The target is a putative ribosomal subunit interface protein from Oxalobacter.

Target sequence: MAPTIITKGIKAGEAIQEYIQERMDTMLSHTQNSIDYIMIRLSDTNRIKSGFKKRCLIQLSLPGMSPIVVTEFAADMKSAFDSATRRASRLLNKTLSKAKEISHTTMPLYINRPILDLN

Starting antibody Fv, numbered sequentially along each chain: VH: EVQLVQSGAEVKKPGASVKVSCKASGYTFTYSAIHWVRQAPGQGLEWIGGIFLKSLHAKYRQKFQGRVTMTADTSTSTVYMELSSLRSEDTAVYYCARRYFPWISSSFIETLDVWGQGTLVTVSS VL: DVQVTQSPSSLSASVGDRVTITCRSSQSLEGPNEFIYLSWYLHKPGKAPQLLIYEASDRASGVPDRFSGSGSGTDFTLTISSLQPEDFATYYCMQDVNDPFTFGQGTKVEIK

Structure prediction before any mutation:
Amino acid sequence: MAPTIITKGIKAGEAIQEYIQERMDTMLSHTQNSIDYIMIRLSDTNRIKSGFKKRCLIQLSLPGMSPIVVTEFAADMKSAFDSATRRASRLLNKTLSKAKEISHTTMPLYINRPILDLN
Amino acid sequence: EVQLVQSGAEVKKPGASVKVSCKASGYTFTYSAIHWVRQAPGQGLEWIGGIFLKSLHAKYRQKFQGRVTMTADTSTSTVYMELSSLRSEDTAVYYCARRYFPWISSSFIETLDVWGQGTLVTVSS
Amino acid sequence: DVQVTQSPSSLSASVGDRVTITCRSSQSLEGPNEFIYLSWYLHKPGKAPQLLIYEASDRASGVPDRFSGSGSGTDFTLTISSLQPEDFATYYCMQDVNDPFTFGQGTKVEIK
Repeated sequence: MAPTIITKGIKAGEAIQEYIQERMDTMLSHTQNSIDYIMIRLSDTNRIKSGFKKRCLIQLSLPGMSPIVVTEFAADMKSAFDSATRRASRLLNKTLSKAKEISHTTMPLYINRPILDLN
Repeated sequence: EVQLVQSGAEVKKPGASVKVSCKASGYTFTYSAIHWVRQAPGQGLEWIGGIFLKSLHAKYRQKFQGRVTMTADTSTSTVYMELSSLRSEDTAVYYCARRYFPWISSSFIETLDVWGQGTLVTVSS
Repeated sequence: DVQVTQSPSSLSASVGDRVTITCRSSQSLEGPNEFIYLSWYLHKPGKAPQLLIYEASDRASGVPDRFSGSGSGTDFTLTISSLQPEDFATYYCMQDVNDPFTFGQGTKVEIK
């Protein structure tokens, strides 16, 4: 599945785009499904969190469930993305396990907020 | 040019069903969701639901659950909204609107950016 | 459900006036880390709604710079710095932080 890559204040070159696509394919290879969409936001930030100027946000939108949203910061973009991908994968597995436990319950049209980033 | 073109006005009796079409052009159809919003006479805008075109998963506002079905034909880039058991209060202009998920962008519009021209559905005894 | 409430419900103004419309949400429209799920639309009878502002403050393509949005959390403002004849319309804010998506009741801007 091709993600949507959003850049702000940086350029996402061809190498990082290919890396992102490869990592997303790997992360989704163990899910049977349908993700409605994937959004990845890459930005350069003026944050004072010392040395951590690159930001990566990953959103996984899942059918019938709250979306997964993670944000990570690092000194370089690949590191921020790798950290965000690792957390997104962990939350995806947790969310899918929970969905199996409650799959027989009709969920309200309005579900709670996205699974929170616990950083 | 990105466009959403809707089917023409419909006049229906209470208890009937209506199926409104929304044909998309000018962009990659499956990189989107199509939402439906209506406006009854003298009222504001009301969200009905939406369908994600890659997964074909639809979600509906609770008040329409059981009366509305959203489907798509990806070969014609067309979305359909069918509303059944029509009542006089369903008289409204029905709009389709796009939420687009581009491959790469520096300015991402994460909301309903392009709207169809609207379809008047009149339900009268 | 997340409620959004606009103020005023209507107003009368002249060409050249500065117009301010507020939108208040029953809960924060800030998503995780810096996303603001608030947009503004212009709607004229017989025409499709037109996106003006997304993410609280970003202008959609082709929208004149006299339109500006601001705010965060639960309180948002649309400002038209110098009203033009084509700006007489009904304006809506919308939240899409959570389903169902909800619109404000509308603010009708009429010529004085």

All structures here were computed rather than measured, and every statement about binding is a prediction drawn from them.

Round 1 changed heavy-chain Lys54 to Arg, in CDR-H2, where the lysine lay against target Met1. Predicted affinity rose, and the change was kept. Arginine still touched Met1, but also reached target Ala2 and hydrogen-bonded to its backbone. Its longer side chain may have fitted the target's N-terminus better.

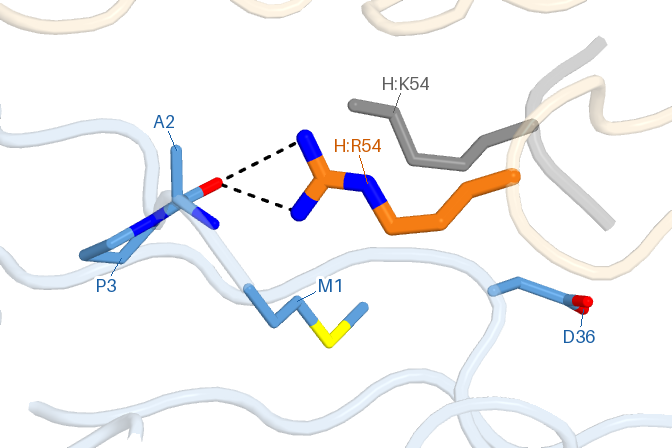
Heavy-chain Lys54 (gray) to Arg (orange), with target Met1, Ala2, Pro3 and Asp36 in blue. Here and below, any dashes link polar atoms that lie close in one sampled model; the text follows the consensus of the predictions, so the two can differ.

Round 2 combined heavy-chain Arg54 to Ile, at that same site, with heavy-chain Arg99 to Val, in CDR-H3, where the arginine grazed target Tyr37. Predicted affinity held about level, and neither change was adopted. Ile54 touched only target Met1, and Val99 made no lasting contact. New contacts elsewhere may have compensated: heavy-chain Glu110 hydrogen-bonded to target Tyr37, and light-chain Asn33 met target Met39.

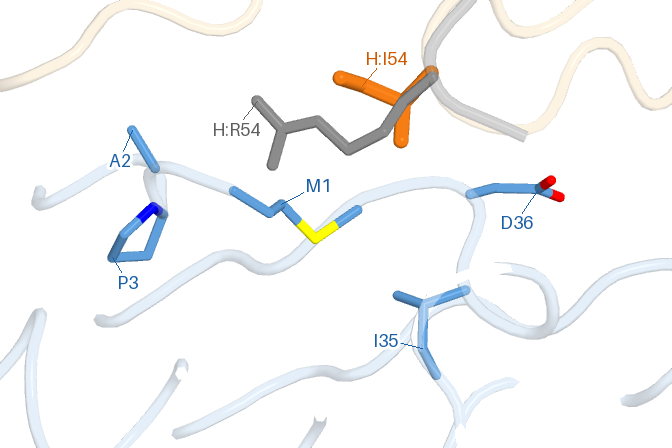
Heavy-chain Arg54 to Ile, near target Met1, Ala2 and Asp36.

Round 3 changed heavy-chain Phe108 to Leu and light-chain Val97 to Leu. The phenylalanine rested on Ile6 and Met39 in the target's strands, while the valine had no stable partner. The pair raised predicted affinity, and both joined Arg54 in the best design so far. Leu108 touched only Ile6, and Leu97 still had no regular contact. The smaller hydrophobic residue at 108 may have fitted these surroundings more easily, though the contacts alone did not explain the gain.

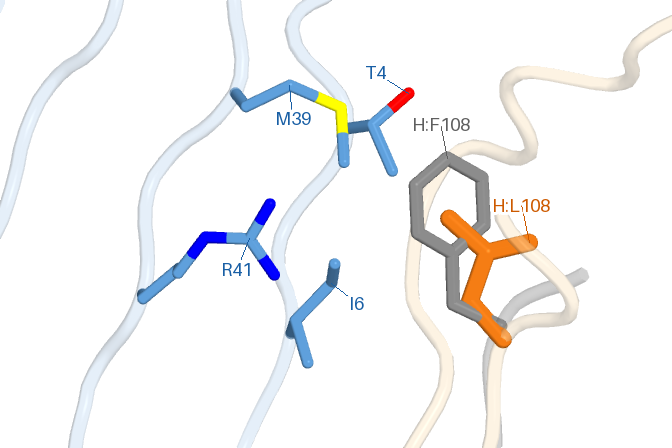
Heavy-chain Phe108 to Leu, with target Thr4, Ile6, Met39 and Arg41.

In round 4, the changes were heavy-chain Phe101 to Thr and light-chain Leu97 to Met. Phe101 lay against target Tyr37 and made a backbone hydrogen bond with target Thr4, whereas Leu97 had no settled contact. Predicted affinity fell sharply, and both were dropped. The variant could not be placed reliably on the target. Losing the aromatic ring beside Tyr37 was a plausible cause, but neither change was tested alone.

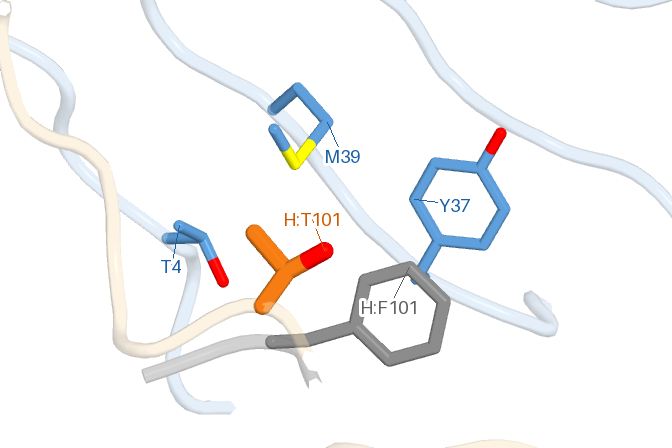
Heavy-chain Phe101 to Thr, laid onto the earlier design's pose, with target Thr4, Tyr37 and Met39.

Round 5 changed only heavy-chain Leu108 to Phe, replacing the leucine that touched target Ile6. Predicted affinity fell, so leucine stayed. The ring regained target Met39, which heavy-chain Glu110 now touched too. More contact was therefore no guarantee of improvement, perhaps because a charged carboxylate is costly to hold against a nonpolar methionine.

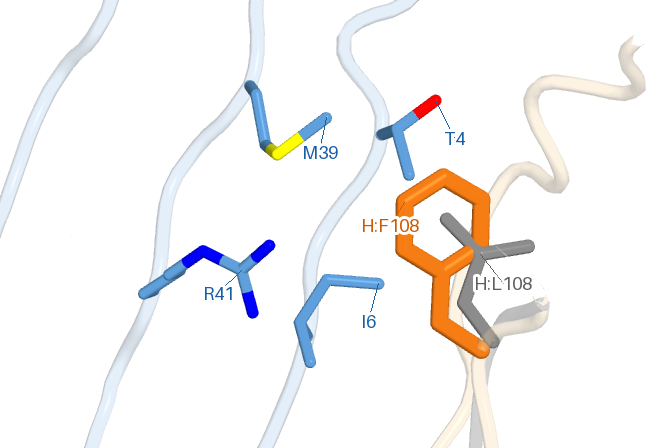
Heavy-chain Leu108 to Phe, with target Thr4, Ile6, Met39 and Arg41.

Round 6 made two heavy-chain changes, Pro102 to Leu and Glu110 to Asn. The proline sat against target Thr4 and made a backbone hydrogen bond with it, and the glutamate formed a salt bridge with target Arg41. A large fall in predicted affinity ruled the pair out. No dependable binding arrangement emerged. Proline restricts the backbone and may have held CDR-H3 in shape, although its effect could not be separated from that of the other change.

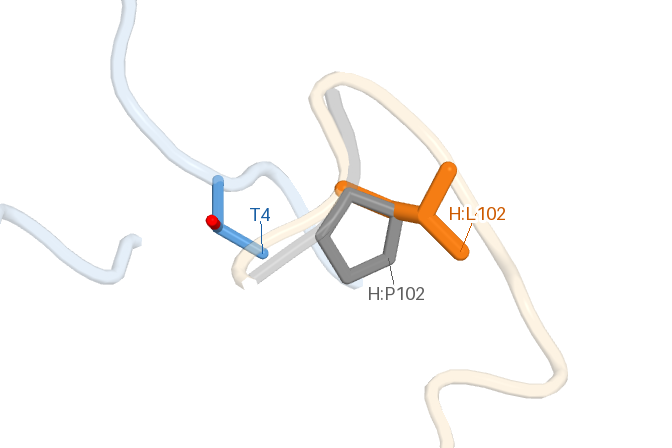
Heavy-chain Pro102 to Leu, beside target Thr4.

Round 7 tried heavy-chain Arg54 to Val, replacing the residue that spanned target Met1 and Ala2. Predicted affinity fell steeply, and arginine was retained. Valine kept Met1 but lost both the packing and the hydrogen bond at Ala2. Isoleucine had lost the same contacts in round 2 without a net penalty, so that loss was not a full explanation. Valine's shorter reach, or the accompanying change in round 2, may have made the difference.

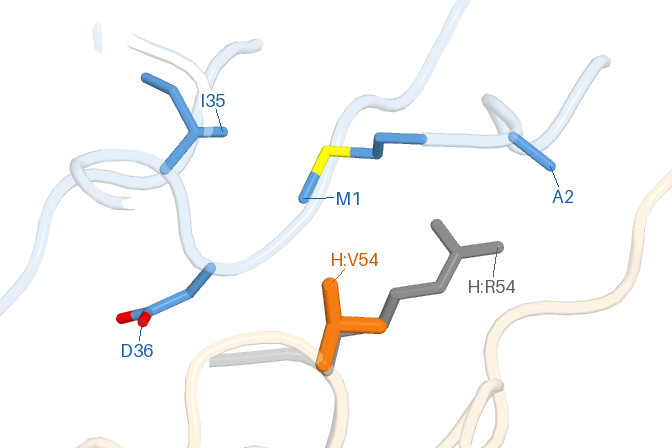
Heavy-chain Arg54 to Val, near target Met1, Ala2, Ile35 and Asp36.

Round 8 changed heavy-chain Ser106 to Phe, where the serine only brushed target Thr7. This lowered predicted affinity greatly and was discarded. The ring settled against Thr7, but the antibody shifted: heavy-chain Trp103 lost its packing and hydrogen bond with target Gln17, and heavy-chain Glu110 lost its salt bridge to target Arg41. The added bulk probably could not fit without displacing the loop.

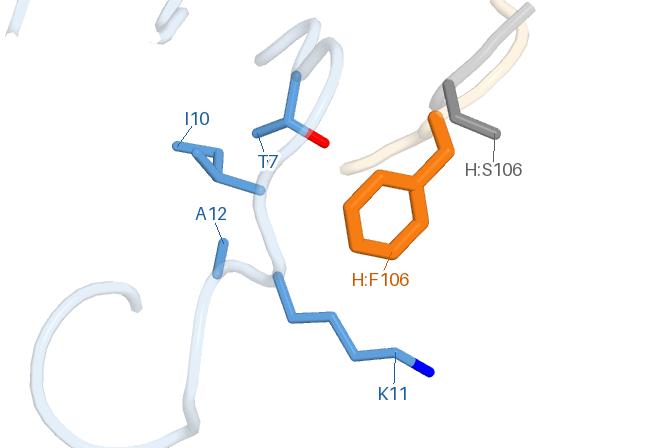
Heavy-chain Ser106 to Phe, with target Thr7, Ile10, Lys11 and Ala12.

In round 9, heavy-chain Arg99 to Gln replaced a residue in marginal contact with target Tyr37. Predicted affinity went down, and Arg99 remained. Glutamine found no steady partner on the target. So small a difference in contact explained little, though arginine may have helped through its charge or by supporting the loop.

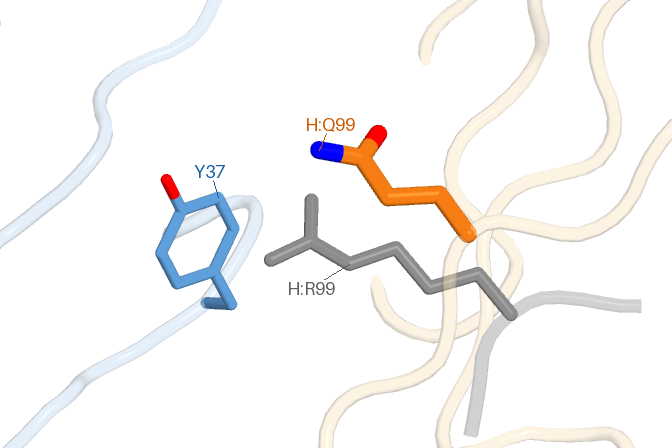
Heavy-chain Arg99 to Gln, near target Tyr37.

Round 10 paired heavy-chain Pro102 to Gly with light-chain Asn33 to Glu. The proline engaged target Thr4, while the asparagine, in CDR-L1, lay on target Leu57 and hydrogen-bonded to target Gln59. Predicted affinity fell far below that of the best design so far, and neither change was kept. The modelled complex was too uncertain to assign contacts. Glycine may have loosened CDR-H3, the new charge may have sat poorly beside Leu57, or both.

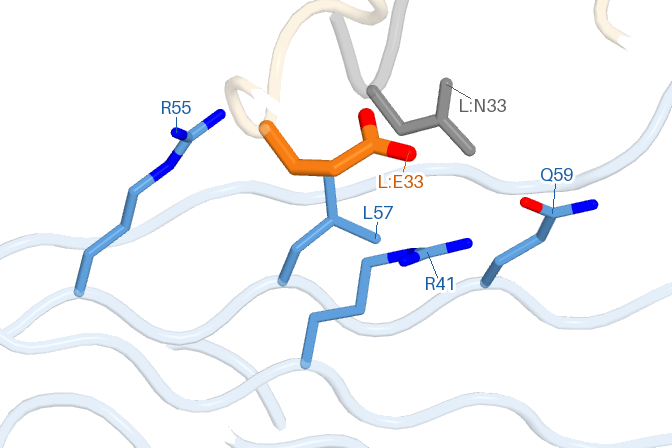
Light-chain Asn33 to Glu, with target Arg41, Arg55, Leu57 and Gln59.

Round 11 changed heavy-chain Trp103 to Ser and light-chain Pro32 to Phe. The tryptophan covered target Ala2, Pro3 and Ile5 and the helix residues Gln17 and Gln21, with a hydrogen bond to Gln17. The proline touched target Val69. Predicted affinity declined, and the pair was set aside. Ser103 kept only that position's backbone-to-backbone hydrogen bond with Ile5. Phe32 met target Pro114 instead, and light-chain Asn33 lost target Leu57 and Gln59. Either the missing indole surface or the disturbed light-chain loop could have been responsible.

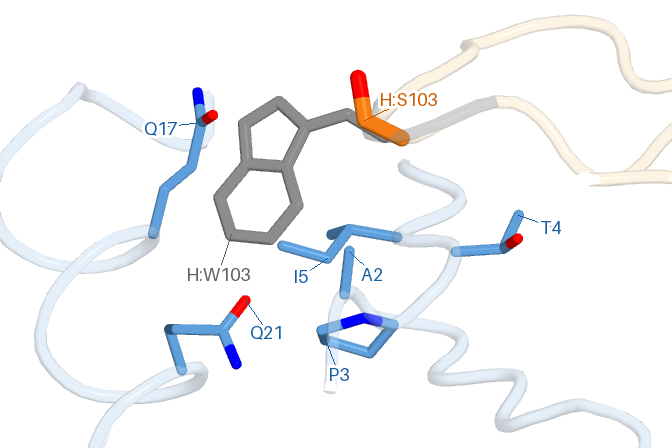
Heavy-chain Trp103 to Ser, with target Ala2, Pro3, Ile5, Gln17 and Gln21.

Round 12 combined two heavy-chain changes, Leu108 to Phe and Glu110 to Asn. The leucine touched target Ile6, and the glutamate was paired with target Arg41. Predicted affinity rose, making this the best design so far. Phe108 spread across target Thr4, Ile6 and Met39, while Asn110 only skimmed target Met39 and Asn119. Light-chain Phe35 gained Ile6 and Met39, and light-chain Asn33 gained a backbone hydrogen bond with Arg41.

This variant differed from that of round 5 only at position 110, so asparagine was the favored choice alongside Phe108. A shorter, neutral residue may have let both aromatic rings settle onto the hydrophobic patch, outweighing the lost salt bridge.

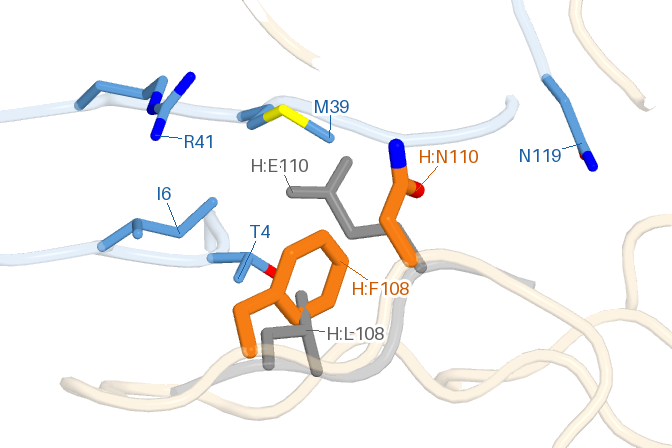
Heavy-chain Leu108 to Phe and Glu110 to Asn, with target Thr4, Ile6, Met39, Arg41 and Asn119.

Round 13 changed heavy-chain His57 to Arg and light-chain Glu34 to Gly. The histidine hydrogen-bonded to target Asp36 and touched target Pro63. The glutamate made a salt bridge with target Arg55 and a backbone hydrogen bond with target Arg41. The result was a fall in predicted affinity, so neither was carried forward. Arg57 kept Pro63 and formed a salt bridge with Asp36, but Gly34 hardly reached Arg41. The new ion pair may not have repaid the light chain's losses.

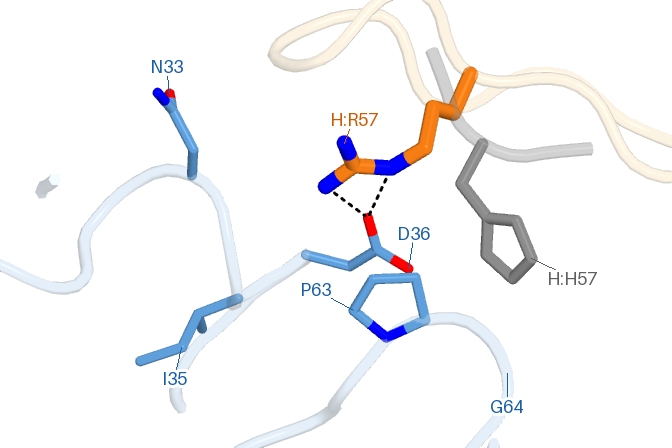
Heavy-chain His57 to Arg, with target Ile35, Asp36, Pro63 and Gly64.

Round 14 tried heavy-chain Pro102 to Phe with light-chain Asn98 to Thr. The proline held target Thr4, and the asparagine lightly touched target Leu116 and Asp117. Predicted affinity dropped a long way, and both were rejected. Phe102 lay on target Ala2 instead, and Thr98 rested on Asp117. Heavy-chain Trp103 traded its packing on target Ala2, Pro3 and Ile5 for Thr4, suggesting that the proline had helped to position it.

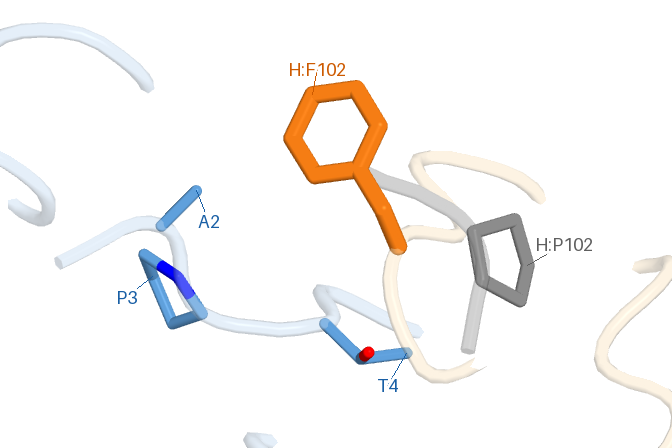
Heavy-chain Pro102 to Phe, with target Ala2, Pro3 and Thr4.

In round 15, the changes were heavy-chain His57 to Ile and light-chain Pro32 to Met. The histidine engaged target Asp36 and Pro63, and the proline by now lay against target Leu116 and Leu118. Predicted affinity fell heavily, leaving the best design so far unchanged. Ile57 kept Pro63 but could not hydrogen-bond to Asp36, and Met32 merely grazed target Val69. Heavy-chain Trp103 also lost its packing on target Gln17, and light-chain Asn33 its bond with target Arg41. Either change could have unsettled the interface.

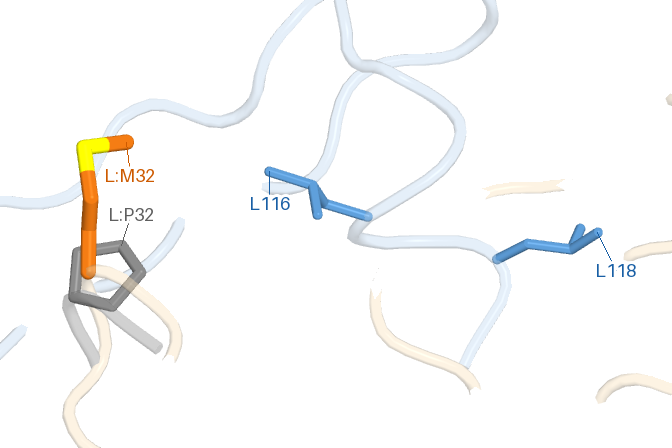
Light-chain Pro32 to Met, with target Leu116 and Leu118.

Round 16 changed heavy-chain Ser106 to Arg and light-chain Leu97 to Phe. Both old residues made only glancing contacts, the serine with target Thr7 and the leucine with target Asp117, Leu118 and Asn119. The fall in predicted affinity was large, and the pair was not kept. Arg106 still only brushed Thr7, while Phe97 made a backbone hydrogen bond with target Asn112. Light-chain Pro32 gained target Pro114, and light-chain Asn33 lost its bond with target Arg41. Bulk at 106 may have hurt, as in round 8, but so may the rearrangement around the target's tail.

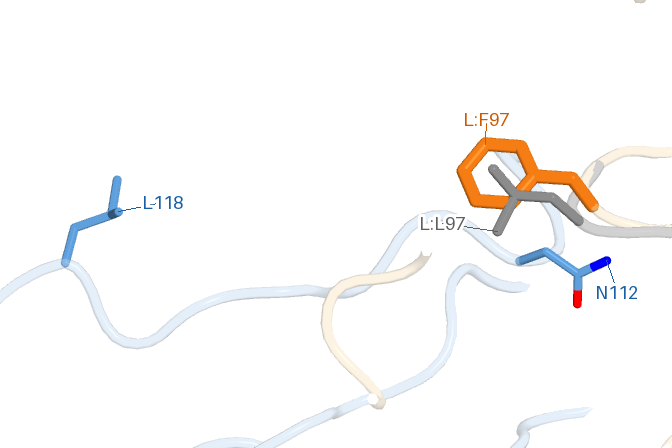
Light-chain Leu97 to Phe, with target Asn112 and Leu118.

The best design overall came from round 12, with predicted affinity far above that of the start and a confidently modelled interface. It carried heavy-chain Lys54 to Arg, heavy-chain Glu110 to Asn and light-chain Val97 to Leu, with heavy-chain position 108 back at phenylalanine. The separate contribution of Leu97 was not established.

Final design: VH: EVQLVQSGAEVKKPGASVKVSCKASGYTFTYSAIHWVRQAPGQGLEWIGGIFLRSLHAKYRQKFQGRVTMTADTSTSTVYMELSSLRSEDTAVYYCARRYFPWISSSFINTLDVWGQGTLVTVSS VL: DVQVTQSPSSLSASVGDRVTITCRSSQSLEGPNEFIYLSWYLHKPGKAPQLLIYEASDRASGVPDRFSGSGSGTDFTLTISSLQPEDFATYYCMQDLNDPFTFGQGTKVEIK

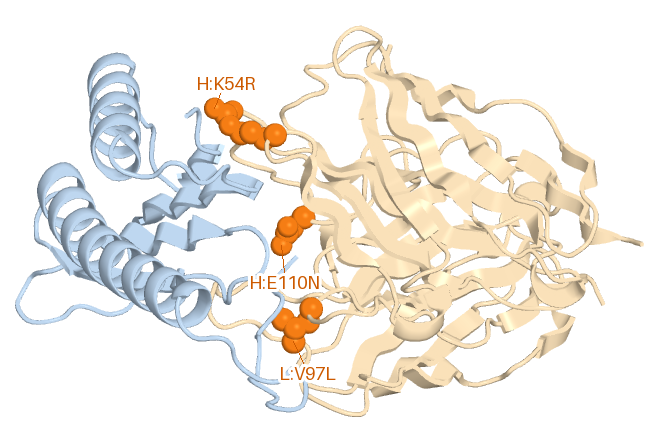
The whole final complex, with the target pale blue, the antibody pale orange and side chains that differ from the start as orange spheres.

For this target, the predictions favored a CDR-H3 lying along the first strand, with heavy-chain Phe101, Pro102, Trp103 and Ser105 making backbone hydrogen bonds with target Thr4, Ile5 and Thr7. They favored aromatic residues at 101 and 103 and proline at 102, although these were only ever replaced alongside another change. The hydrophobic patch at target Ile6 and Met39 was best covered by heavy-chain Phe108 and light-chain Phe35, with neutral Asn at heavy-chain 110. With Glu at 110, Leu was preferred at 108.

Around that core, the preferred heavy chain had a long arginine at 54 beside target Met1, another at 99, and hydrogen-bonding Ser55 and His57 facing target Asp36. The preferred light chain had compact Pro32 against the target's C-terminal leucines, polar Asn33 at target Gln59 and acidic Glu34 opposite target Arg55. The predictions argued against valine at heavy-chain 54, glutamine at heavy-chain 99, bulky residues at heavy-chain 106, and changes that gained a local contact while pulling heavy-chain Trp103 or CDR-L1 away from their partners.